The surface that this nanobody covered on its target, the protein with UniProt accession B3QQE0, consisted mostly of loops and helices, with many polar and charged side chains. Every structure and binding effect described here was predicted by computation, not measured.

Target sequence: MKINLDRTSSGFCIGVQGTIHVAEEKLNQSGELYCLGDVVHNEVEVKRLEALGMETIDIPAFEELRDAEVLIRAHGEPPSTYETARRNNLAITDTTCPVVAKLQKTAKMLHQLGYQVIIYGKKIHPEVIGINGQCNDEGVVIKHPDLSDEAEIAPLDLGRKTALISQTTMDVPGFYELKKNLEKLFAEHGHRNPGTKSGEWMAVRDIDITSEKTGGRAMPELVYKDTICRQVSSRNGKLRDFALANDCIVFAAGRKSSNGQVLYSICKDANPHSYFIEDVDEIQPEWFVGENGKPVESVGICGATSTPMWLLEKVANYIGKTFGDDSGNPDA

Starting nanobody: EVQLVESGGGVVQPGRSLRLSCAASGFTFDDYAMHWVRQAPGKGLEWIGNIYYSGSTFYNPSLKSLVTISRDDSTNTLYLQMNSLRAEDTAIYYCARGLYEWDSFDYWGKGTLVTVSS

Modelled complex:
Amino acid sequence: MKINLDRTSSGFCIGVQGTIHVAEEKLNQSGELYCLGDVVHNEVEVKRLEALGMETIDIPAFEELRDAEVLIRAHGEPPSTYETARRNNLAITDTTCPVVAKLQKTAKMLHQLGYQVIIYGKKIHPEVIGINGQCNDEGVVIKHPDLSDEAEIAPLDLGRKTALISQTTMDVPGFYELKKNLEKLFAEHGHRNPGTKSGEWMAVRDIDITSEKTGGRAMPELVYKDTICRQVSSRNGKLRDFALANDCIVFAAGRKSSNGQVLYSICKDANPHSYFIEDVDEIQPEWFVGENGKPVESVGICGATSTPMWLLEKVANYIGKTFGDDSGNPDA
Amino acid sequence: EVQLVESGGGVVQPGRSLRLSCAASGFTFDDYAMHWVRQAPGKGLEWIGNIYYSGSTFYNPSLKSLVTISRDDSTNTLYLQMNSLRAEDTAIYYCARGLYEWDSFDYWGKGTLVTVSS
Repeated sequence: MKINLDRTSSGFCIGVQGTIHVAEEKLNQSGELYCLGDVVHNEVEVKRLEALGMETIDIPAFEELRDAEVLIRAHGEPPSTYETARRNNLAITDTTCPVVAKLQKTAKMLHQLGYQVIIYGKKIHPEVIGINGQCNDEGVVIKHPDLSDEAEIAPLDLGRKTALISQTTMDVPGFYELKKNLEKLFAEHGHRNPGTKSGEWMAVRDIDITSEKTGGRAMPELVYKDTICRQVSSRNGKLRDFALANDCIVFAAGRKSSNGQVLYSICKDANPHSYFIEDVDEIQPEWFVGENGKPVESVGICGATSTPMWLLEKVANYIGKTFGDDSGNPDA
Repeated sequence: EVQLVESGGGVVQPGRSLRLSCAASGFTFDDYAMHWVRQAPGKGLEWIGNIYYSGSTFYNPSLKSLVTISRDDSTNTLYLQMNSLRAEDTAIYYCARGLYEWDSFDYWGKGTLVTVSS
């Protein structure tokens, strides 16, 4: 029985994995680390890091903190957070995800070029607070793509050159619905990019923004950049392929994990011999017996974006030790 | 206090349709993705699908031809339309609030029982 561990499509994204690694290194060095907000959306992992000496703090506690080390988590912080840290003599370990950091830079540069920045996102979300902080809090945040919320659109200046970007975790269909509705709204106000029949906005890339040109010409009045991160959504296809490649699947996640439930449904659809566990004590020996009474030839082990890799490794070792060591990886 | 109250369950004949409702209170409803989850007798939880605050929906691939999720943000109500019901659809149906788009469910309703029986 061969045991295959999905190291590429399971577990935390690269940004969150990097944050955890940095936190572990700091805790191993000093035994103390403050984290502004929950480091990761996994209570087991947070508790593990707290046992190593991490303390999770909120904004009020951060504002009172002096002469300490604080970790900035993957979704980043506005400039005012870094200013408070400097004032309070705090050592910042900044693990802002590279995708979020790039988006913050994009928002800042668009604002400096004189664009009215529209942010597709939730106004109270920490990522959006950080992005809008780069725009001196002058960004227009819209979460309803149909423009049905008058309070959201009231700040819009329809005659101003304008750029649309998104919080990295928003849905793609909503972003493009918003883009089309904004194109219509601006066109009805008489504002269109020169040479467009339908009033379409131009897609721009980071290189266009930094050069202030598209195709050797100045950037047009109305632009957008699809800043939605697809690292998580690209996992669906890879996970499906993994599930198809194995005789049975053991999927590890918390039952209350929304991503866990979504991703498990993809596994189960691809391979009906998929089984959900929270930990090794839920594993049943009959899962590894084929219809002919022989052991299955392969077992795939995977999990959600919130499932730590050490848990998946624990599951692999347990199955190898307990049910079929001649077909699996050796005990570590 | 966050509350999620499911209604619309009951006994229904095979082949019929049923619409469930979830009344939400105690939070800003249109800031959250909302989910439907069910549990058949003696079985584990089965995710049915979700709906984002944008109106975008995602479904369990095994169920997507049978269900439709919608929301009415003006009445703080989540809906589940189920069609062509079968005995295996007998379950307790829960609505749940998603904490962030890709995080955990932080609040659940008490559920509403649907029994598909002739």

Numbering runs sequentially along each chain, not by an antibody scheme. Each mutant was built on and compared with the baseline, the best design up to that point.

## Mutant 1: Y53W, L99Y, Y100L

Y53W enlarged an aromatic in CDR2, while L99Y and Y100L swapped neighbours in CDR3. The old residues had no assignable contacts, because the starting design had no reliable placement on the target. The mutant ranked just as poorly and was dropped.

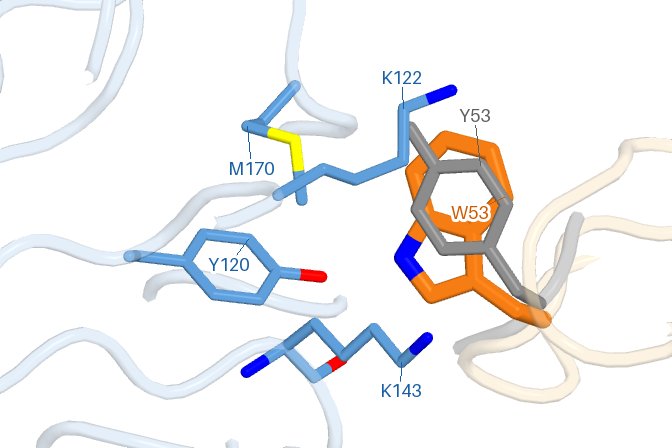
Y53W, with the old side chain in gray, the new one in orange, and target Tyr120, Lys122, Lys143 and Met170 in blue. The close-ups each come from a single predicted structure, whose polar contacts are dashed; a bond that most other predictions lack is treated as absent in the text.

## Mutant 2: S54K, Y100N, W102S

S54K added a positive charge to CDR2, and Y100N and W102S replaced CDR3 aromatics with small polar residues. The prediction was no better, and the placement remained uncertain.

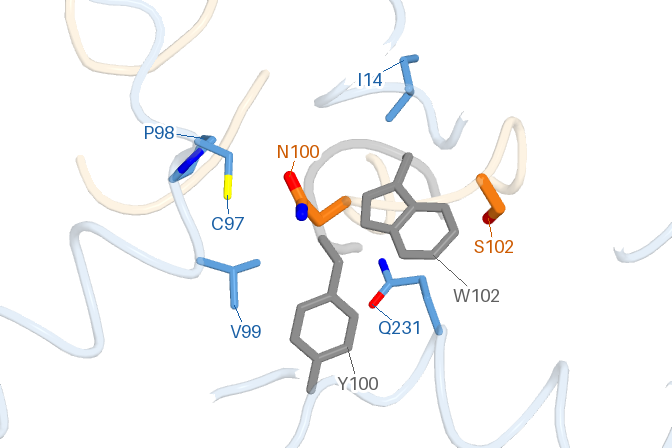
Y100N and W102S near target Ile14, Cys97, Pro98, Val99 and Gln231, with the old binder superimposed on the new pose.

## Mutant 3: S104E

S104E put an acid in place of a CDR3 serine. It ranked as poorly as the start, again with no trustworthy interface to interpret.

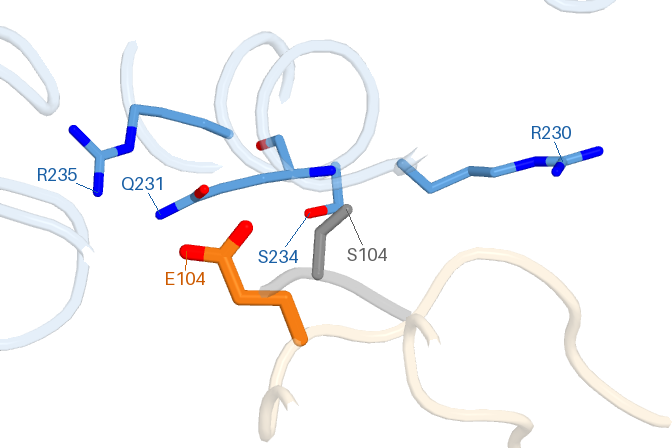
S104E near target Arg230, Gln231, Ser234 and Arg235, with the old binder superimposed on the new pose.

## Mutant 4: Y53W, Y100L

Y53W and Y100L were repeated with Leu99 left alone. The pair came out no further ahead and gave no dependable pose, so the starting design remained the baseline.

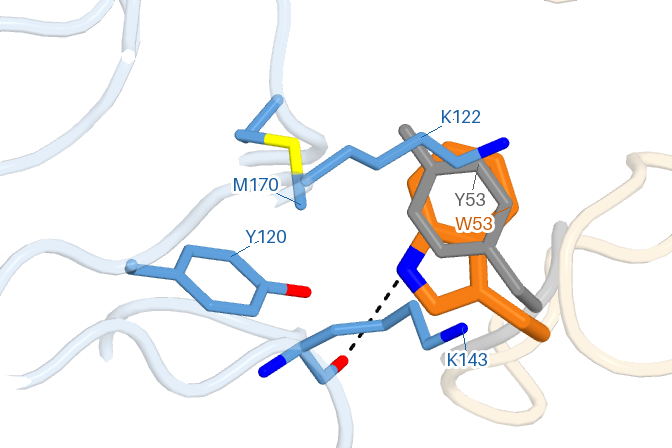
Y53W beside target Tyr120, Lys122, Lys143 and Met170.

## Mutant 5: G98V, W102G

In CDR3, G98V gave a glycine position a branched side chain, and W102G removed a bulky indole. The mutant ranked far better and became the baseline.

The nanobody now had a credible pose, yet Val98 only grazed target Ser258, and Gly102 only brushed target Ser258, Asn259 and Ser306. Such light contacts suggested an effect on loop shape: valine may have restrained the backbone, while glycine may have relieved crowding or allowed a tight turn. Neither mutation was tested alone.

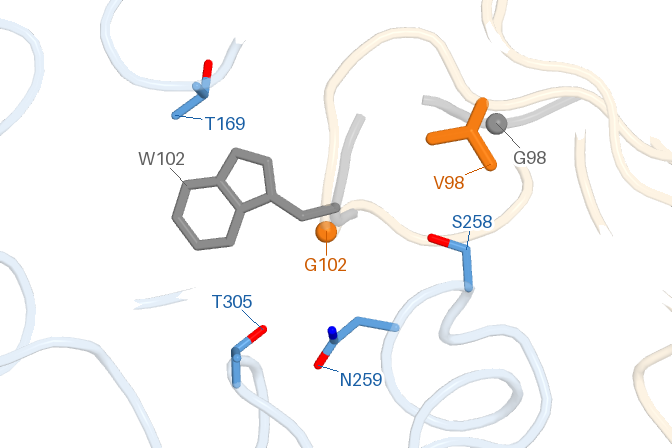
W102G and G98V with target Thr169, Ser258, Asn259 and Thr305.

## Mutant 6: D30Y, Y53V, S56Y

D30Y, Y53V and S56Y altered CDR1 and CDR2. Asp30 had made a salt bridge and a backbone hydrogen bond with target Lys143, and a hydrogen bond with target His144. Tyr53 had rested on target Lys122 and Met170, and Ser56 had hydrogen-bonded to target Asp171.

The set was predicted to be severely damaging and was discarded. No reliable pose survived, plausibly because charge pairing, hydrogen bonding and aromatic packing were disturbed together.

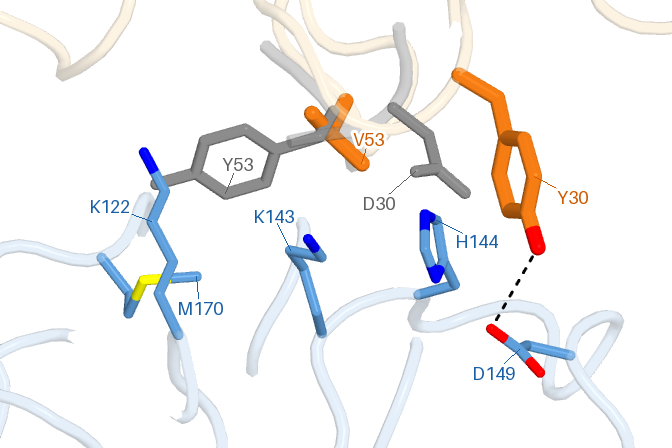
D30Y and Y53V with target Lys122, Lys143, His144, Asp149 and Met170.

## Mutant 7: Y53W, L99Y, Y100L

Y53W, L99Y and Y100L returned on the current baseline. There, Tyr53 had lain against target Lys122 and Met170, Leu99 had made a backbone hydrogen bond to that lysine, and Tyr100 had touched target His41, His125 and Pro126. The modelled interface improved, and all three mutations were carried forward.

Trp53 kept the old contacts and also reached target Lys143, a broad ring being well suited to the aliphatic stems of lysines. Tyr99 retained the backbone bond and added target Ile124, while Leu100 held only target His125. The added packing may explain the gain. The same set had done nothing for mutant 1, so it apparently depended on the altered CDR3.

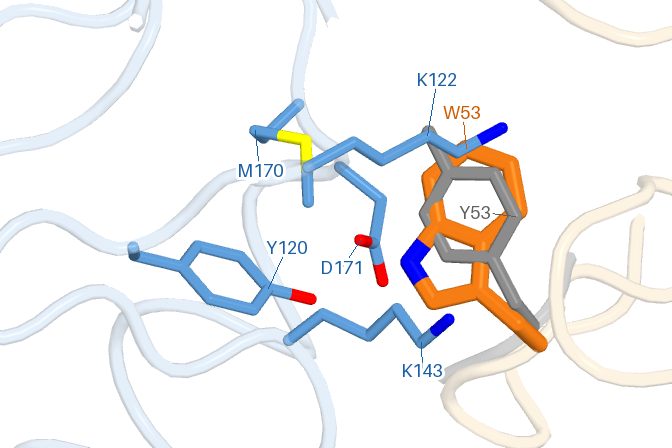
Y53W among target Tyr120, Lys122, Lys143, Met170 and Asp171.

## Mutant 8: D30E, S104H

D30E lengthened the acid that had paired with target Lys143 and His144, and S104H replaced a serine that had skimmed target Lys256 and Ser258. The mutant probably ranked worse and was not kept.

His104 leaned on and hydrogen-bonded to target His41, and some packing appeared elsewhere. Glu30, however, lost the aspartate's partners and sat near the like-charged target Asp149, which may have outweighed those gains.

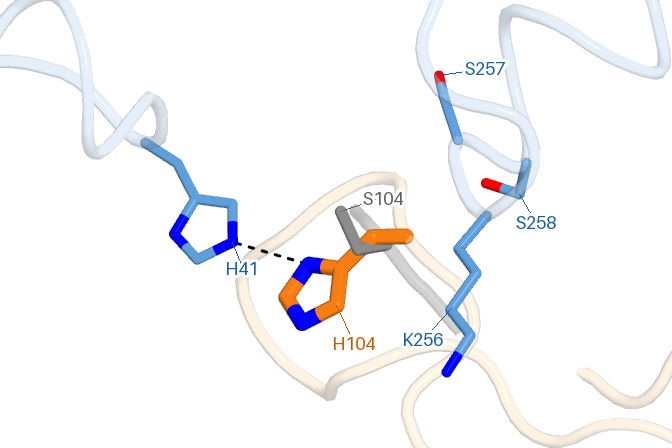
S104H with target His41, Lys256, Ser257 and Ser258.

## Mutant 9: Y99D, L100I, S104E

Y99D, L100I and S104E all fell in CDR3. Tyr99 had engaged target Lys122 and Ile124, Leu100 had touched target His125, and Ser104 had made only glancing contact. The combination was predicted to be neutral, and the baseline stood.

Asp99 had no stable partner, but Ile100 took over the backbone bond to target Lys122 and the contact with target Ile124, while Glu104 lay against target Lys256. These gains may have offset the losses, which included the salt bridge from binder Asp30.

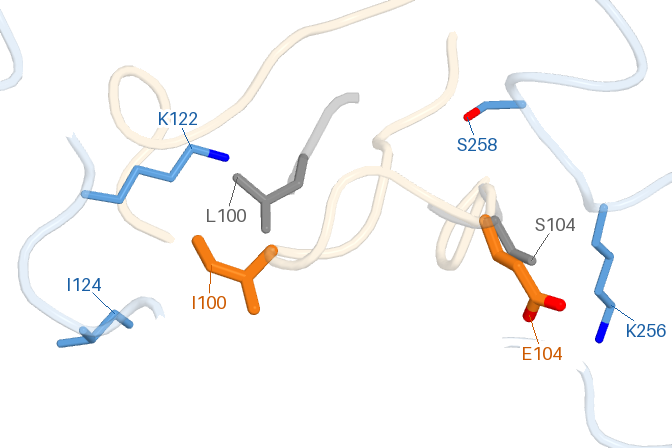
L100I and S104E with target Lys122, Ile124, Lys256 and Ser258, the old binder overlaid on the new pose.

## Mutant 10: N50Y, Y99H

N50Y enlarged a CDR2 residue with no lasting contact, and Y99H replaced the tyrosine beside target Lys122 and Ile124. The mutant came out about level in the prediction and was not adopted.

Tyr50 reached target Val262, whereas His99 gave up the tyrosine's contacts and merely grazed target His41. It looked like a trade of one hydrophobic contact for another.

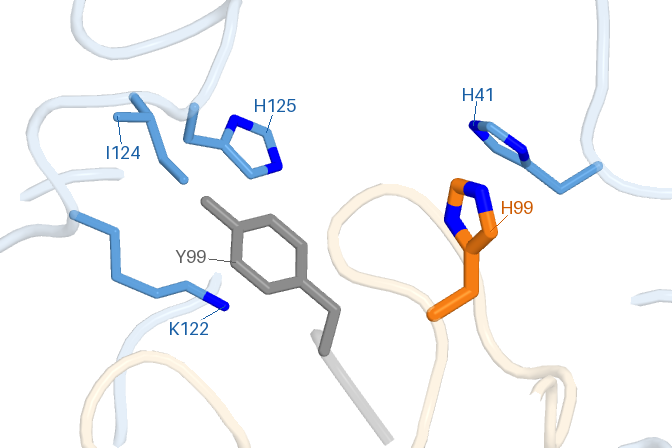
Y99H with target His41, Lys122, Ile124 and His125.

## Mutant 11: A33D, Y99H

A33D changed a CDR1 alanine with no persistent target contact, and Y99H again replaced the residue engaging target Lys122 and Ile124. This pair was predicted to be beneficial and became the baseline.

The pose shifted, and His99 settled against target His41. Binder His35 gained packing and a hydrogen bond with target Ser258, and Asp31 packed against target Lys143. Meanwhile, binder Tyr52 and Ser54 let go of target Asp171. Asp33 itself found no steady partner, so any contribution it made was presumably indirect.

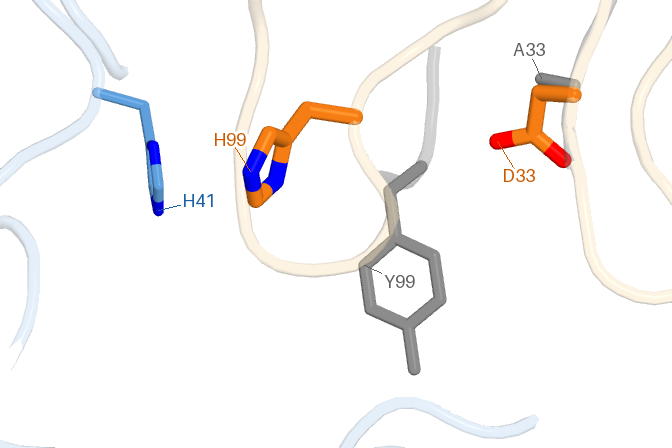
Y99H and A33D with target His41, the old binder overlaid on the new pose.

## Mutant 12: D33A, H99E, S104E

D33A restored the alanine, while H99E and S104E added acids to CDR3. Asp33 had lacked a stable contact, His99 had rested on target His41, and Ser104 had brushed target Lys256. The changes were predicted to be tolerated, without a gain, so the baseline stayed.

Neither Ala33 nor Glu99 held the target, and binder His35 lost target Ser258. In possible compensation, Glu104 packed against target Lys256, and binder Tyr52 and Ser54 recovered target Asp171.

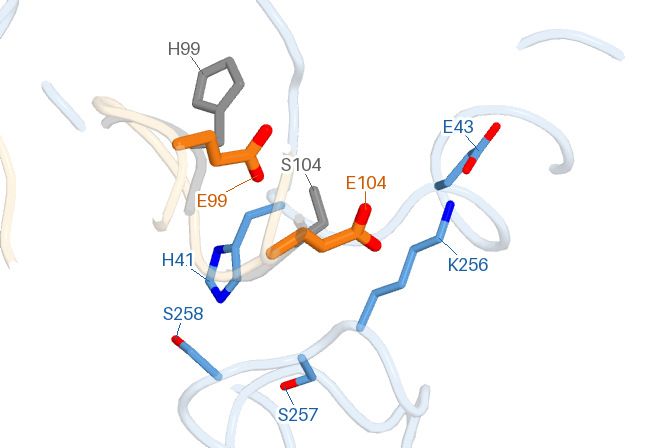
S104E and H99E with target His41, Glu43, Lys256, Ser257 and Ser258.

## Mutant 13: D33A, S56R

D33A was paired with S56R in CDR2, and neither old residue had consistently touched the target in this baseline. The modelled interface deteriorated sharply, and the mutant was dropped.

Arg56 lay on target Pro173, and Ala33 had no steady contact. Binder His35 again lost target Ser258, and Asp30 neared target Asp149, but each of those had also occurred in a neutral mutant. Since D33A was tolerated in mutant 12, the long, positive arginine was the likelier cause, though the contacts did not explain so large a fall.

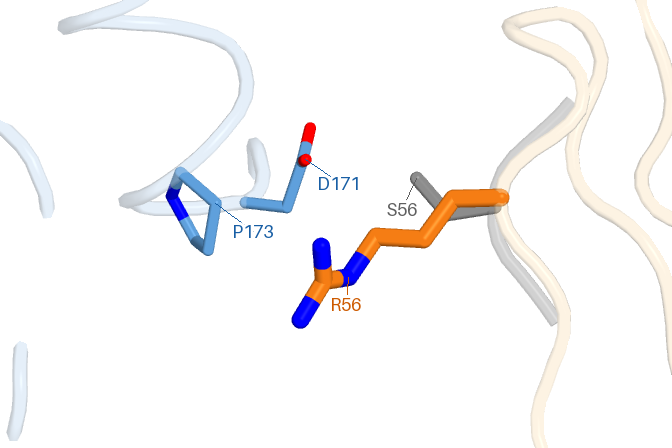
S56R with target Asp171 and Pro173, the old binder overlaid on the new pose.

## Mutant 14: D33A, V98Y

D33A again removed the non-contacting aspartate, and V98Y enlarged the valine that had sat against target Ser258. The mutant came out far behind in the prediction and was not kept. It could no longer be placed reliably, perhaps because the tyrosine ring did not fit where CDR3 met the target.

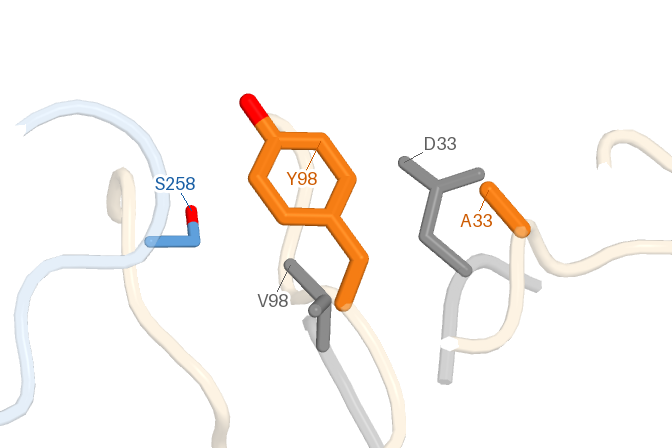
V98Y and D33A with target Ser258.

## The overall picture

The best design was mutant 11, carrying A33D, Y53W, G98V, L99H, Y100L and W102G relative to the start. It ranked far better than the starting nanobody and had a confidently predicted interface.

Final sequence: EVQLVESGGGVVQPGRSLRLSCAASGFTFDDYDMHWVRQAPGKGLEWIGNIYWSGSTFYNPSLKSLVTISRDDSTNTLYLQMNSLRAEDTAIYYCARVHLEGDSFDYWGKGTLVTVSS

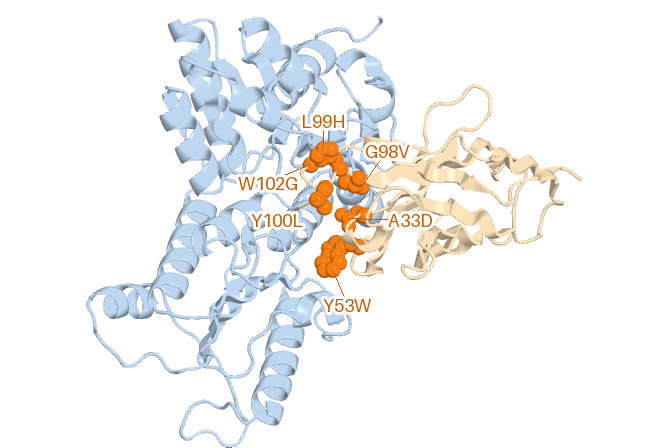
The final complex, with the target in pale blue, the binder in pale orange, and side chains that differ from the start as orange spheres.

The predictions favored a CDR3 with compact Val98 and Gly102 as a pair, although unchanged neighbours made much of the contact. Binder Glu101 formed a salt bridge with target Arg73, Asp103 hydrogen-bonded to target Ser257, Ser258, Asn259 and Ser306, and Phe105 paired its backbone with that of target Lys256. His99 lay on target His41, and aliphatic Leu100 on target Ile124 and His125. Position 99 accepted varied side chains in the combinations tried.

Outside CDR3, the favored design offered short acids, Asp30 and Asp31, to target Lys143, a large aromatic at 53 to target Lys122, Lys143 and Met170, and hydrogen-bonding His35 to target Ser258. Hydrophobic Trp47, Phe58 and Pro61 on the binder covered the target's helical surface from Gln261 to Asp269, and Trp108 rested on target Lys256.

The predictions argued against tyrosine at binder position 98, bulky residues at 56, shrinking 53 and replacing Asp30, though each was tested only alongside other mutations. They also favored retesting mutations once a pose was established, since a set that had made no difference at first later improved the modelled interface.